Editing a nanobody against an HPr family phosphocarrier protein

The nanobody covers a patch of a Sellimonas HPr family phosphocarrier protein where the N-terminal strand lies beside a helical stretch. This surface offers exposed backbone and a mixture of hydrophobic and polar side chains.

Target sequence: MIQLAVRFRQNEDVPKFVDIVEKLPYHADLTSGKRVVDAKSLLGVFALSKASRLKLSIYANYTDIDPSHLNCLAEFSGKKSESDRQEIA

Starting nanobody: DVQLVESGGGLVQAGGSLGLSCAASGTIGKRNVFGWYRQAPGKQREMVATSPNPDRTKYADSAKGRFTISRDNAKNTVYLQMNSLKPEDTAVYYCNYQHLTSNNILIFYWGQGTQVTVSS

Modelled complex:
Amino acid sequence: MIQLAVRFRQNEDVPKFVDIVEKLPYHADLTSGKRVVDAKSLLGVFALSKASRLKLSIYANYTDIDPSHLNCLAEFSGKKSESDRQEIA
Amino acid sequence: DVQLVESGGGLVQAGGSLGLSCAASGTIGKRNVFGWYRQAPGKQREMVATSPNPDRTKYADSAKGRFTISRDNAKNTVYLQMNSLKPEDTAVYYCNYQHLTSNNILIFYWGQGTQVTVSS
């Protein structure tokens, strides 16, 4: 299982996130504490999108997933450090 | 935290060669992937090559046979050797690092990019 801290900065981030996760051939959940939704469900993710401490869980081994597909999720990373997200020209 | 610094970009004539390097500083995780990505004007960023540790490298179809990714784990540096360059290879090239922590949390880092320009 792989986990990613998630932050949605704009409402437009939610459909982009769901579109990427839908293409993964693995089950994935978005959680906030005890609340759990299917990360492939647009309605479910929107319902949880304003919550704190969002976490994506992908039920696969890291070595089985194409690293370039995981990179599509990097823009939704919830890390606080400025150096985690460089502005892309 | 990890910082990535790319170097080696520049102007080269079609058919030429160029070597890029990306030095990573900070704490490097055991389960990690270095990669090279590029973004041409008006296009989306695309994968060029990835080097998972310890697994096999992967190349975009446009890079196969011309580009070689390699890494020096002692220096925490990843390289991209680009041969037989074409004008279509003109882009900003970005180094990427991703790793999985001991708690299975995925973390991403990007460099600021280095310009590669291939003239005809």

Every structure and effect on binding described here is a computed estimate, presumably reasonable but not measured. Residues are numbered sequentially along each chain, not by an antibody scheme.

At the start, the binder's CDR3 runs along target I2, Q3 and L4 and reaches the helical residues between Y62 and A74, which CDR1, CDR2 and the framework also touch. Each edit is made to the best binder so far, called the incumbent, and judged against it.

1. L106→I makes a far poorer predicted binder. In the incumbent, this CDR3 leucine rests against target I2, Y62 and L70, while its backbone hydrogen-bonds to that of target Q3. With isoleucine, the model finds no reliable placement for the binder. Moving the branch closer to the backbone may spoil the fit.

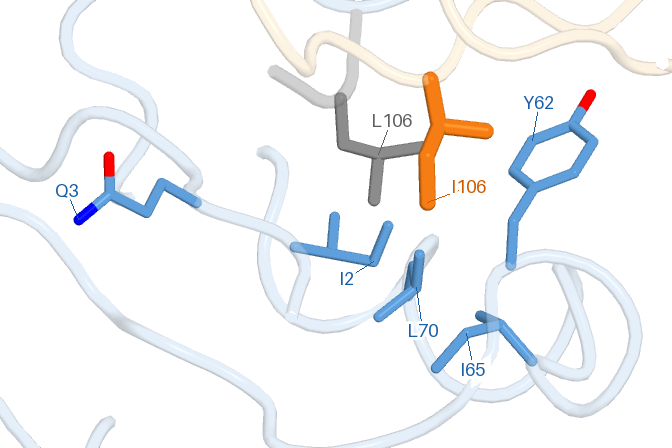
L106→I near target I2, Q3, Y62 and L70, with the old side chain gray, the new one orange and target residues blue. In every panel, a dashed line is a polar contact in that particular model; the discussion ignores those that don't recur across predictions.

2. With F108→D, computed binding goes down sharply. The CDR3 phenylalanine lies across target L4, L70, N71 and A74, bridging strand and helix. Aspartate leaves the complex uncertain, probably because a short, charged side chain cannot cover this largely nonpolar patch and is costly to remove from water.

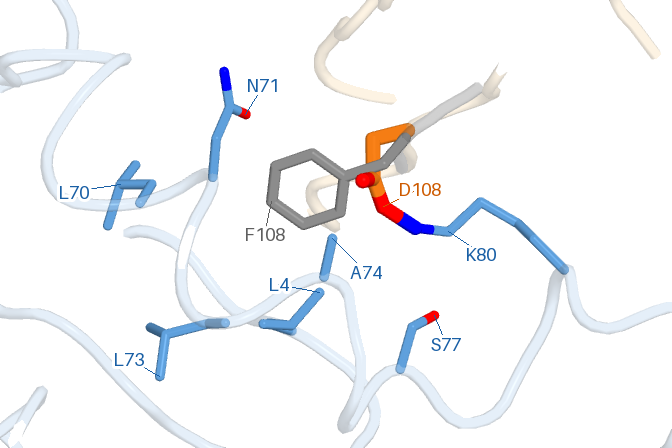
F108→D among target L4, L70, N71, L73 and A74.

3. V33→T improves the modelled interface, and this design becomes the incumbent. The CDR1 valine touches target P67. Threonine, similar in shape but carrying a hydroxyl, keeps that contact and adds a hydrogen bond to target Y62. The bond plausibly explains the gain, although the binder also shifts on the target.

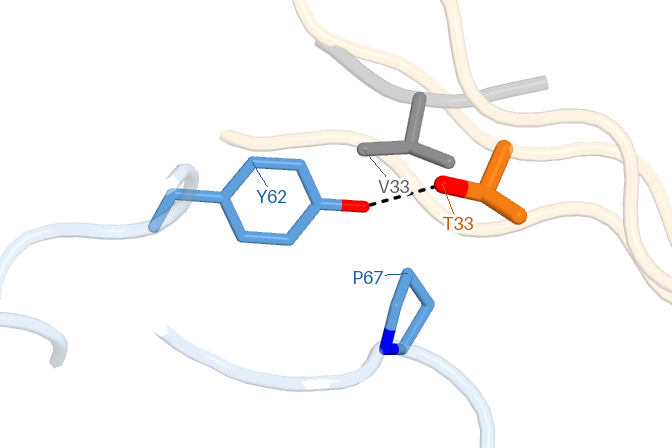
V33→T beside target Y62 and P67.

4. Predicted binding is greatly reduced by I105→V. This CDR3 isoleucine only grazes target Q3, yet shortening it leaves no dependable model of the complex. So faint a contact does not explain the size of the loss.

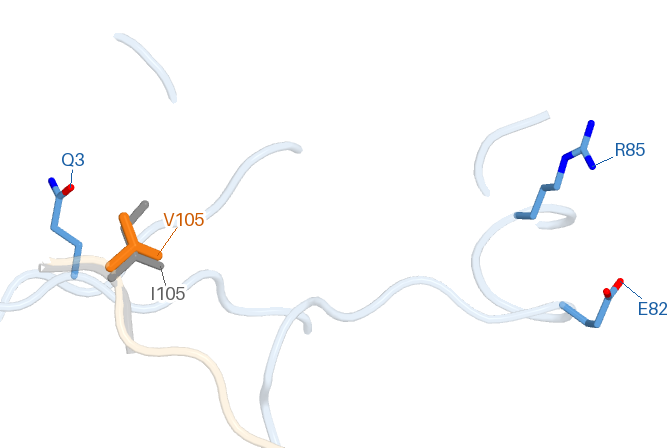
I105→V with target Q3, E82 and R85.

5. I107→H gives a better predicted binder and is carried forward with T33. Neither residue at this CDR3 position holds a consistent contact with the target. Elsewhere, binder F108 gains contact with target L73, binder L106 loses target Y62, and binder K58 stops packing against target D66 while keeping their salt bridge. The benefit may be indirect, through the way the loop sits.

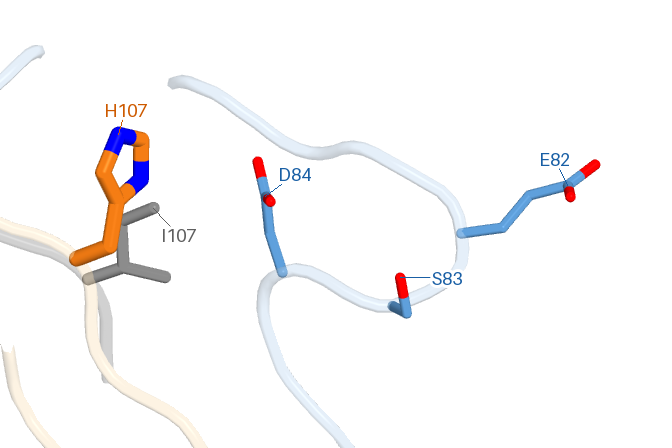
I107→H with target E82, S83 and D84.

6. After P52→F, the modelled interface deteriorates. Proline and phenylalanine both meet target P67 from CDR2, so the larger ring finds no new partner, and binder F108 loses its contact with target L73. Extra bulk here may disturb the seating of the rest of the binder.

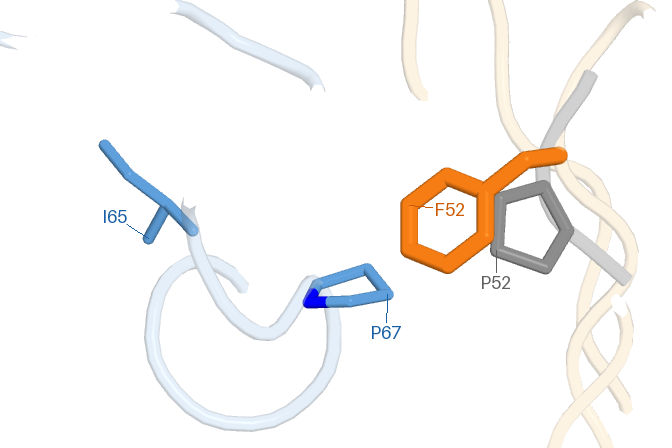
P52→F beside target I65 and P67.

7. D55→T is less likely to bind, by the model. The CDR2 aspartate only brushes target T63, and threonine makes no lasting contact, although binder Q98 now touches target L70. These small differences offer no clear reason for the decline.

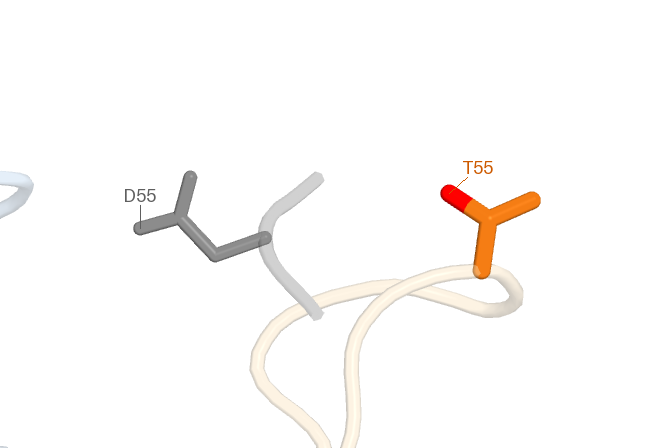
D55→T, with the old binder laid onto the new pose and no target residue close enough to draw.

8. L106→Q sends computed binding far down. The incumbent's leucine sits against target I2 and L70 and pairs its backbone with target Q3. With glutamine, no convincing arrangement emerges. Its amide is presumably ill suited to these hydrocarbon neighbours, although the isoleucine result suggests that shape matters as well as polarity.

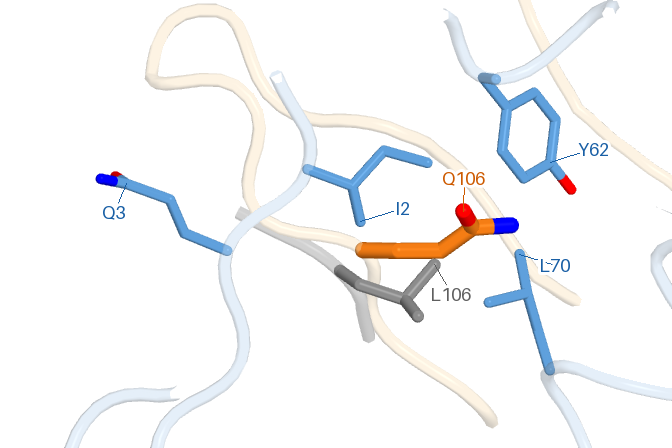
L106→Q laid onto the earlier design's pose, near target I2, Q3, Y62 and L70.

9. L106→F is a much poorer predicted binder. Phenylalanine is hydrophobic, as target I2 and L70 would seem to require, but the model cannot place this design with confidence. Since isoleucine, glutamine and phenylalanine all fare badly, the site appears to need leucine's particular size and branching.

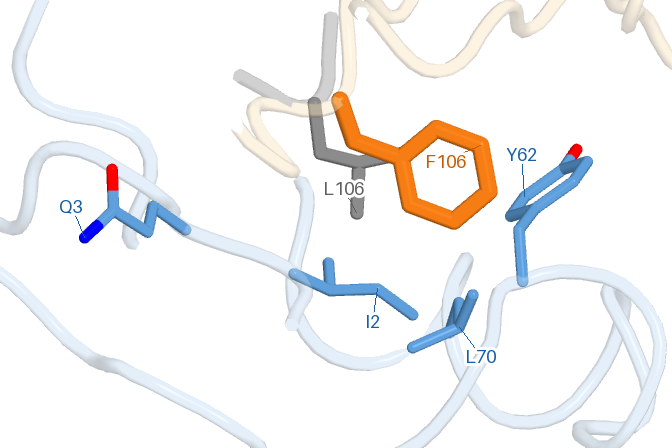
L106→F laid onto the earlier design's pose, near target I2, Q3, Y62 and L70.

10. With K58→N, predicted binding is severely reduced. The CDR2 lysine forms a salt bridge with target D66, whereas the shorter, neutral asparagine has no stable partner on the target. Binder Q98 also loses its packing against target Y62. Losing the charge pair is the likeliest cause, suggesting that this interface relies on more than its hydrophobic contacts.

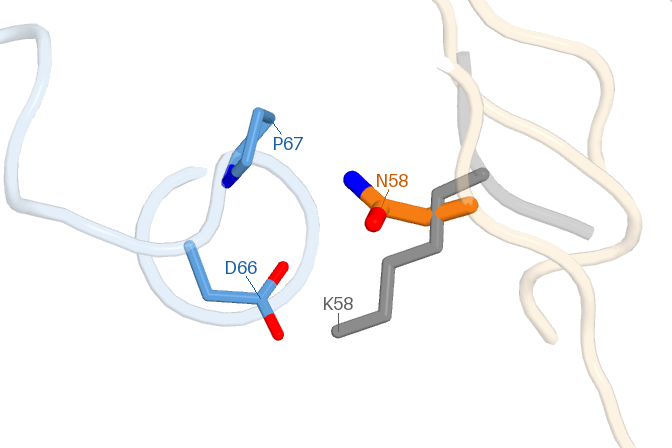
K58→N beside target D66 and P67.

11. The modelled interface deteriorates badly with F108→E. In the incumbent, the ring covers target L4, L70, N71, L73 and A74, but with glutamate the binder's position is unresolved. Glutamate reaches farther than aspartate, yet it would still bring a carboxylate onto a mostly nonpolar surface.

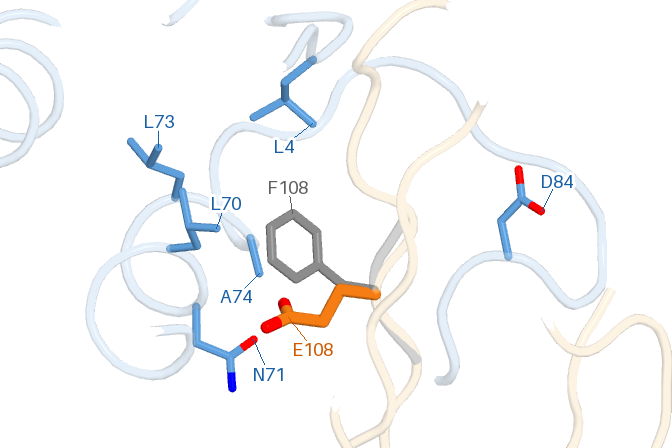
F108→E laid onto the earlier design's pose, among target L4, L70, N71, L73 and A74.

12. F108→S is far less likely to bind, by the model. Serine is too small to replace the ring between target L4 and the helix, and no trustworthy complex results. Because serine is neutral, charge alone cannot account for the losses at this position; missing hydrophobic surface probably contributes.

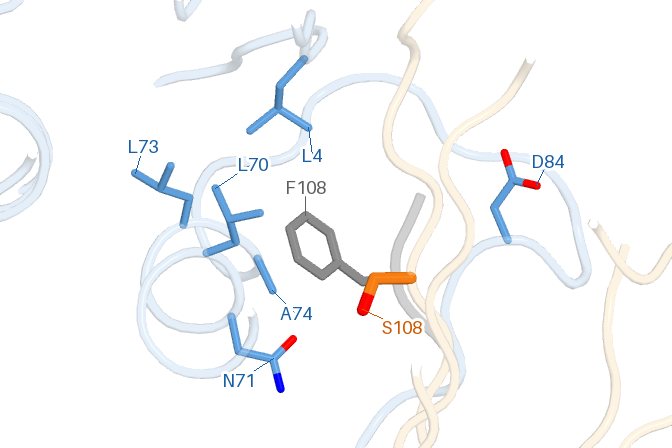
F108→S laid onto the earlier design's pose, among target L4, L70, N71, L73 and A74.

13. Computed binding goes down steeply with F108→W. Tryptophan offers ample aromatic surface for target L4, L70 and L73, yet the model no longer settles on a binding mode. Its fused rings may be too large for the space that phenylalanine fills, so aromatic character alone seems insufficient.

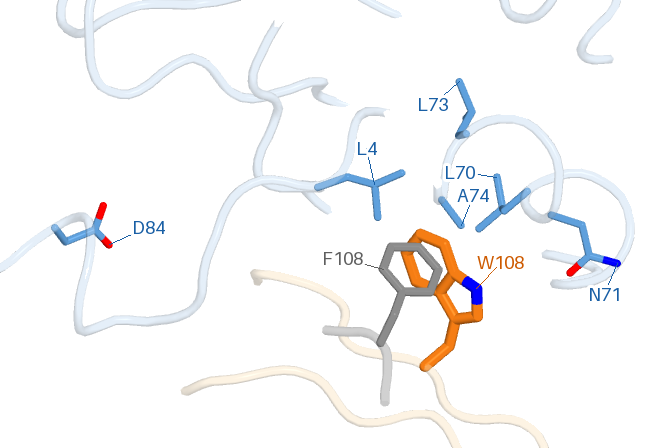
F108→W among target L4, L70, N71, L73 and A74.

14. L100→D greatly reduces predicted binding. This CDR3 leucine leans on target I2 and Y62, where the strand and the helical region meet. The aspartate design cannot be positioned reliably, probably because it removes nonpolar packing and puts a charge beside an aliphatic chain and an aromatic ring.

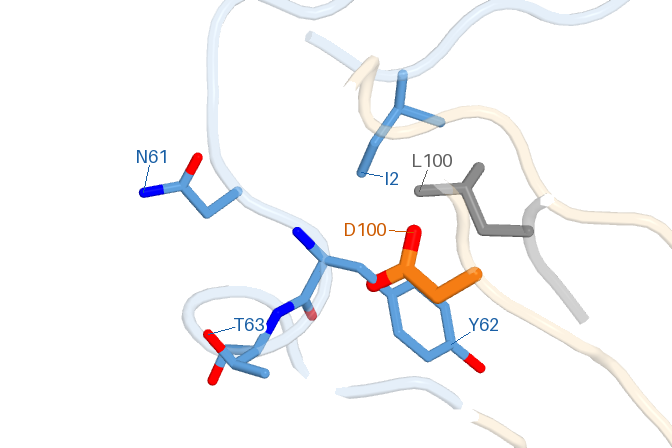
L100→D laid onto the earlier design's pose, near target I2, N61, Y62 and T63.

15. H107→N leaves predicted binding essentially unchanged, and the incumbent keeps histidine. Neither side chain engages the target consistently. Their similar performance suggests that the earlier gain does not depend on the histidine ring, and may come from replacing a hydrophobic, β-branched residue with a polar one.

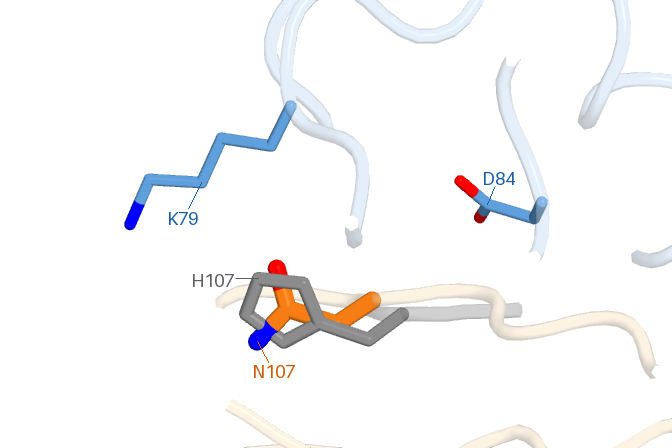
H107→N with target K79 and D84.

16. F108→Y yields a far poorer predicted binder. Tyrosine adds only a hydroxyl to the ring that lies on target L4 and the helix, but that is enough to leave the complex undefined. The site may lack either room or a hydrogen-bond partner for the extra group.

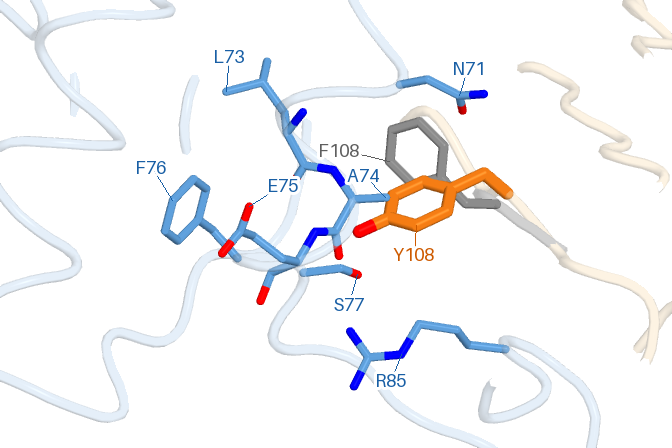
F108→Y laid onto the earlier design's pose, near target N71, L73, A74, F76 and S77.

17. With Q98→A, the modelled interface deteriorates drastically. The CDR3 glutamine hydrogen-bonds to target Y62, N71 and the backbone of P67, and also lies against Y62 and P67. Alanine has neither the reach nor the amide for this, and the prediction gives no secure placement. Glutamine seems to tie together the polar groups of the helical surface.

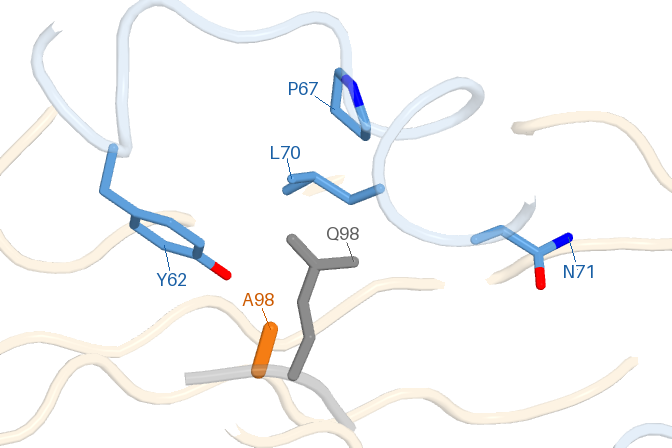
Q98→A among target Y62, P67, L70 and N71.

18. N96→S improves predicted binding, and the edit is kept. At the base of CDR3, asparagine and serine each hydrogen-bond to target N71. The smaller serine may fit more easily where binder Y37, Q98 and W110 also converge on that residue, but the contacts themselves do not explain the gain.

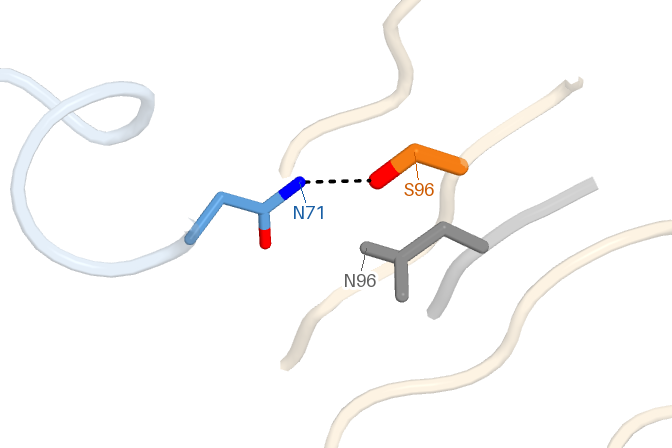
N96→S beside target N71.

The best design overall is V33→T/N96→S/I107→H, a far better predicted binder than the starting nanobody, with a confidently modelled interface.

Final sequence: DVQLVESGGGLVQAGGSLGLSCAASGTIGKRNTFGWYRQAPGKQREMVATSPNPDRTKYADSAKGRFTISRDNAKNTVYLQMNSLKPEDTAVYYCSYQHLTSNNILHFYWGQGTQVTVSS

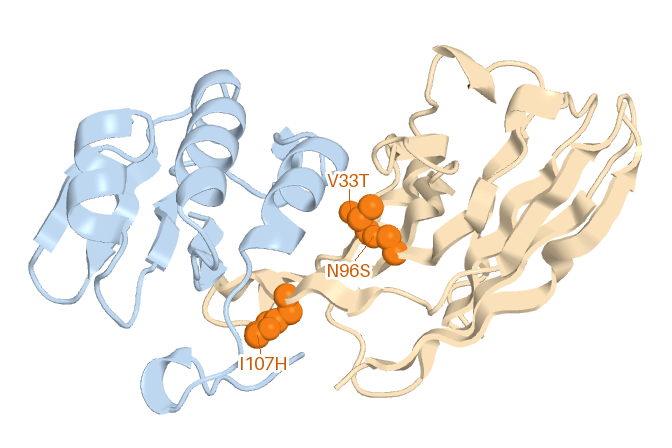
The whole final complex, with the target pale blue, the binder pale orange and the side chains of V33→T/N96→S/I107→H as orange spheres.

Against this target, the predictions favor closely fitted hydrophobic side chains in CDR3: L100 on target I2 and Y62, L106 on target I2 and L70, and F108 between target L4 and the helix from L70 to A74. Alongside them, the backbones of binder N104 and L106 pair with target Q3, and isoleucine is preferred to valine at binder position 105.

On the helical surface, they favor polar groups of suitable reach. Binder T33 offers a hydroxyl to target Y62, binder Q98 links target Y62, P67 and N71, the small binder S96 bonds to target N71, and binder K58 supplies a positive charge for target D66. Binder position 107 does better with histidine or asparagine than with isoleucine, despite having no regular partner.

The changes to avoid in the binder, by these predictions, are charged or polar replacements at the hydrophobic anchors, shortening Q98, removing the charge of K58, a bulky ring at 52 and threonine at 55. Even close relatives of L106 and F108 fare badly, so those side chains are best left as they are.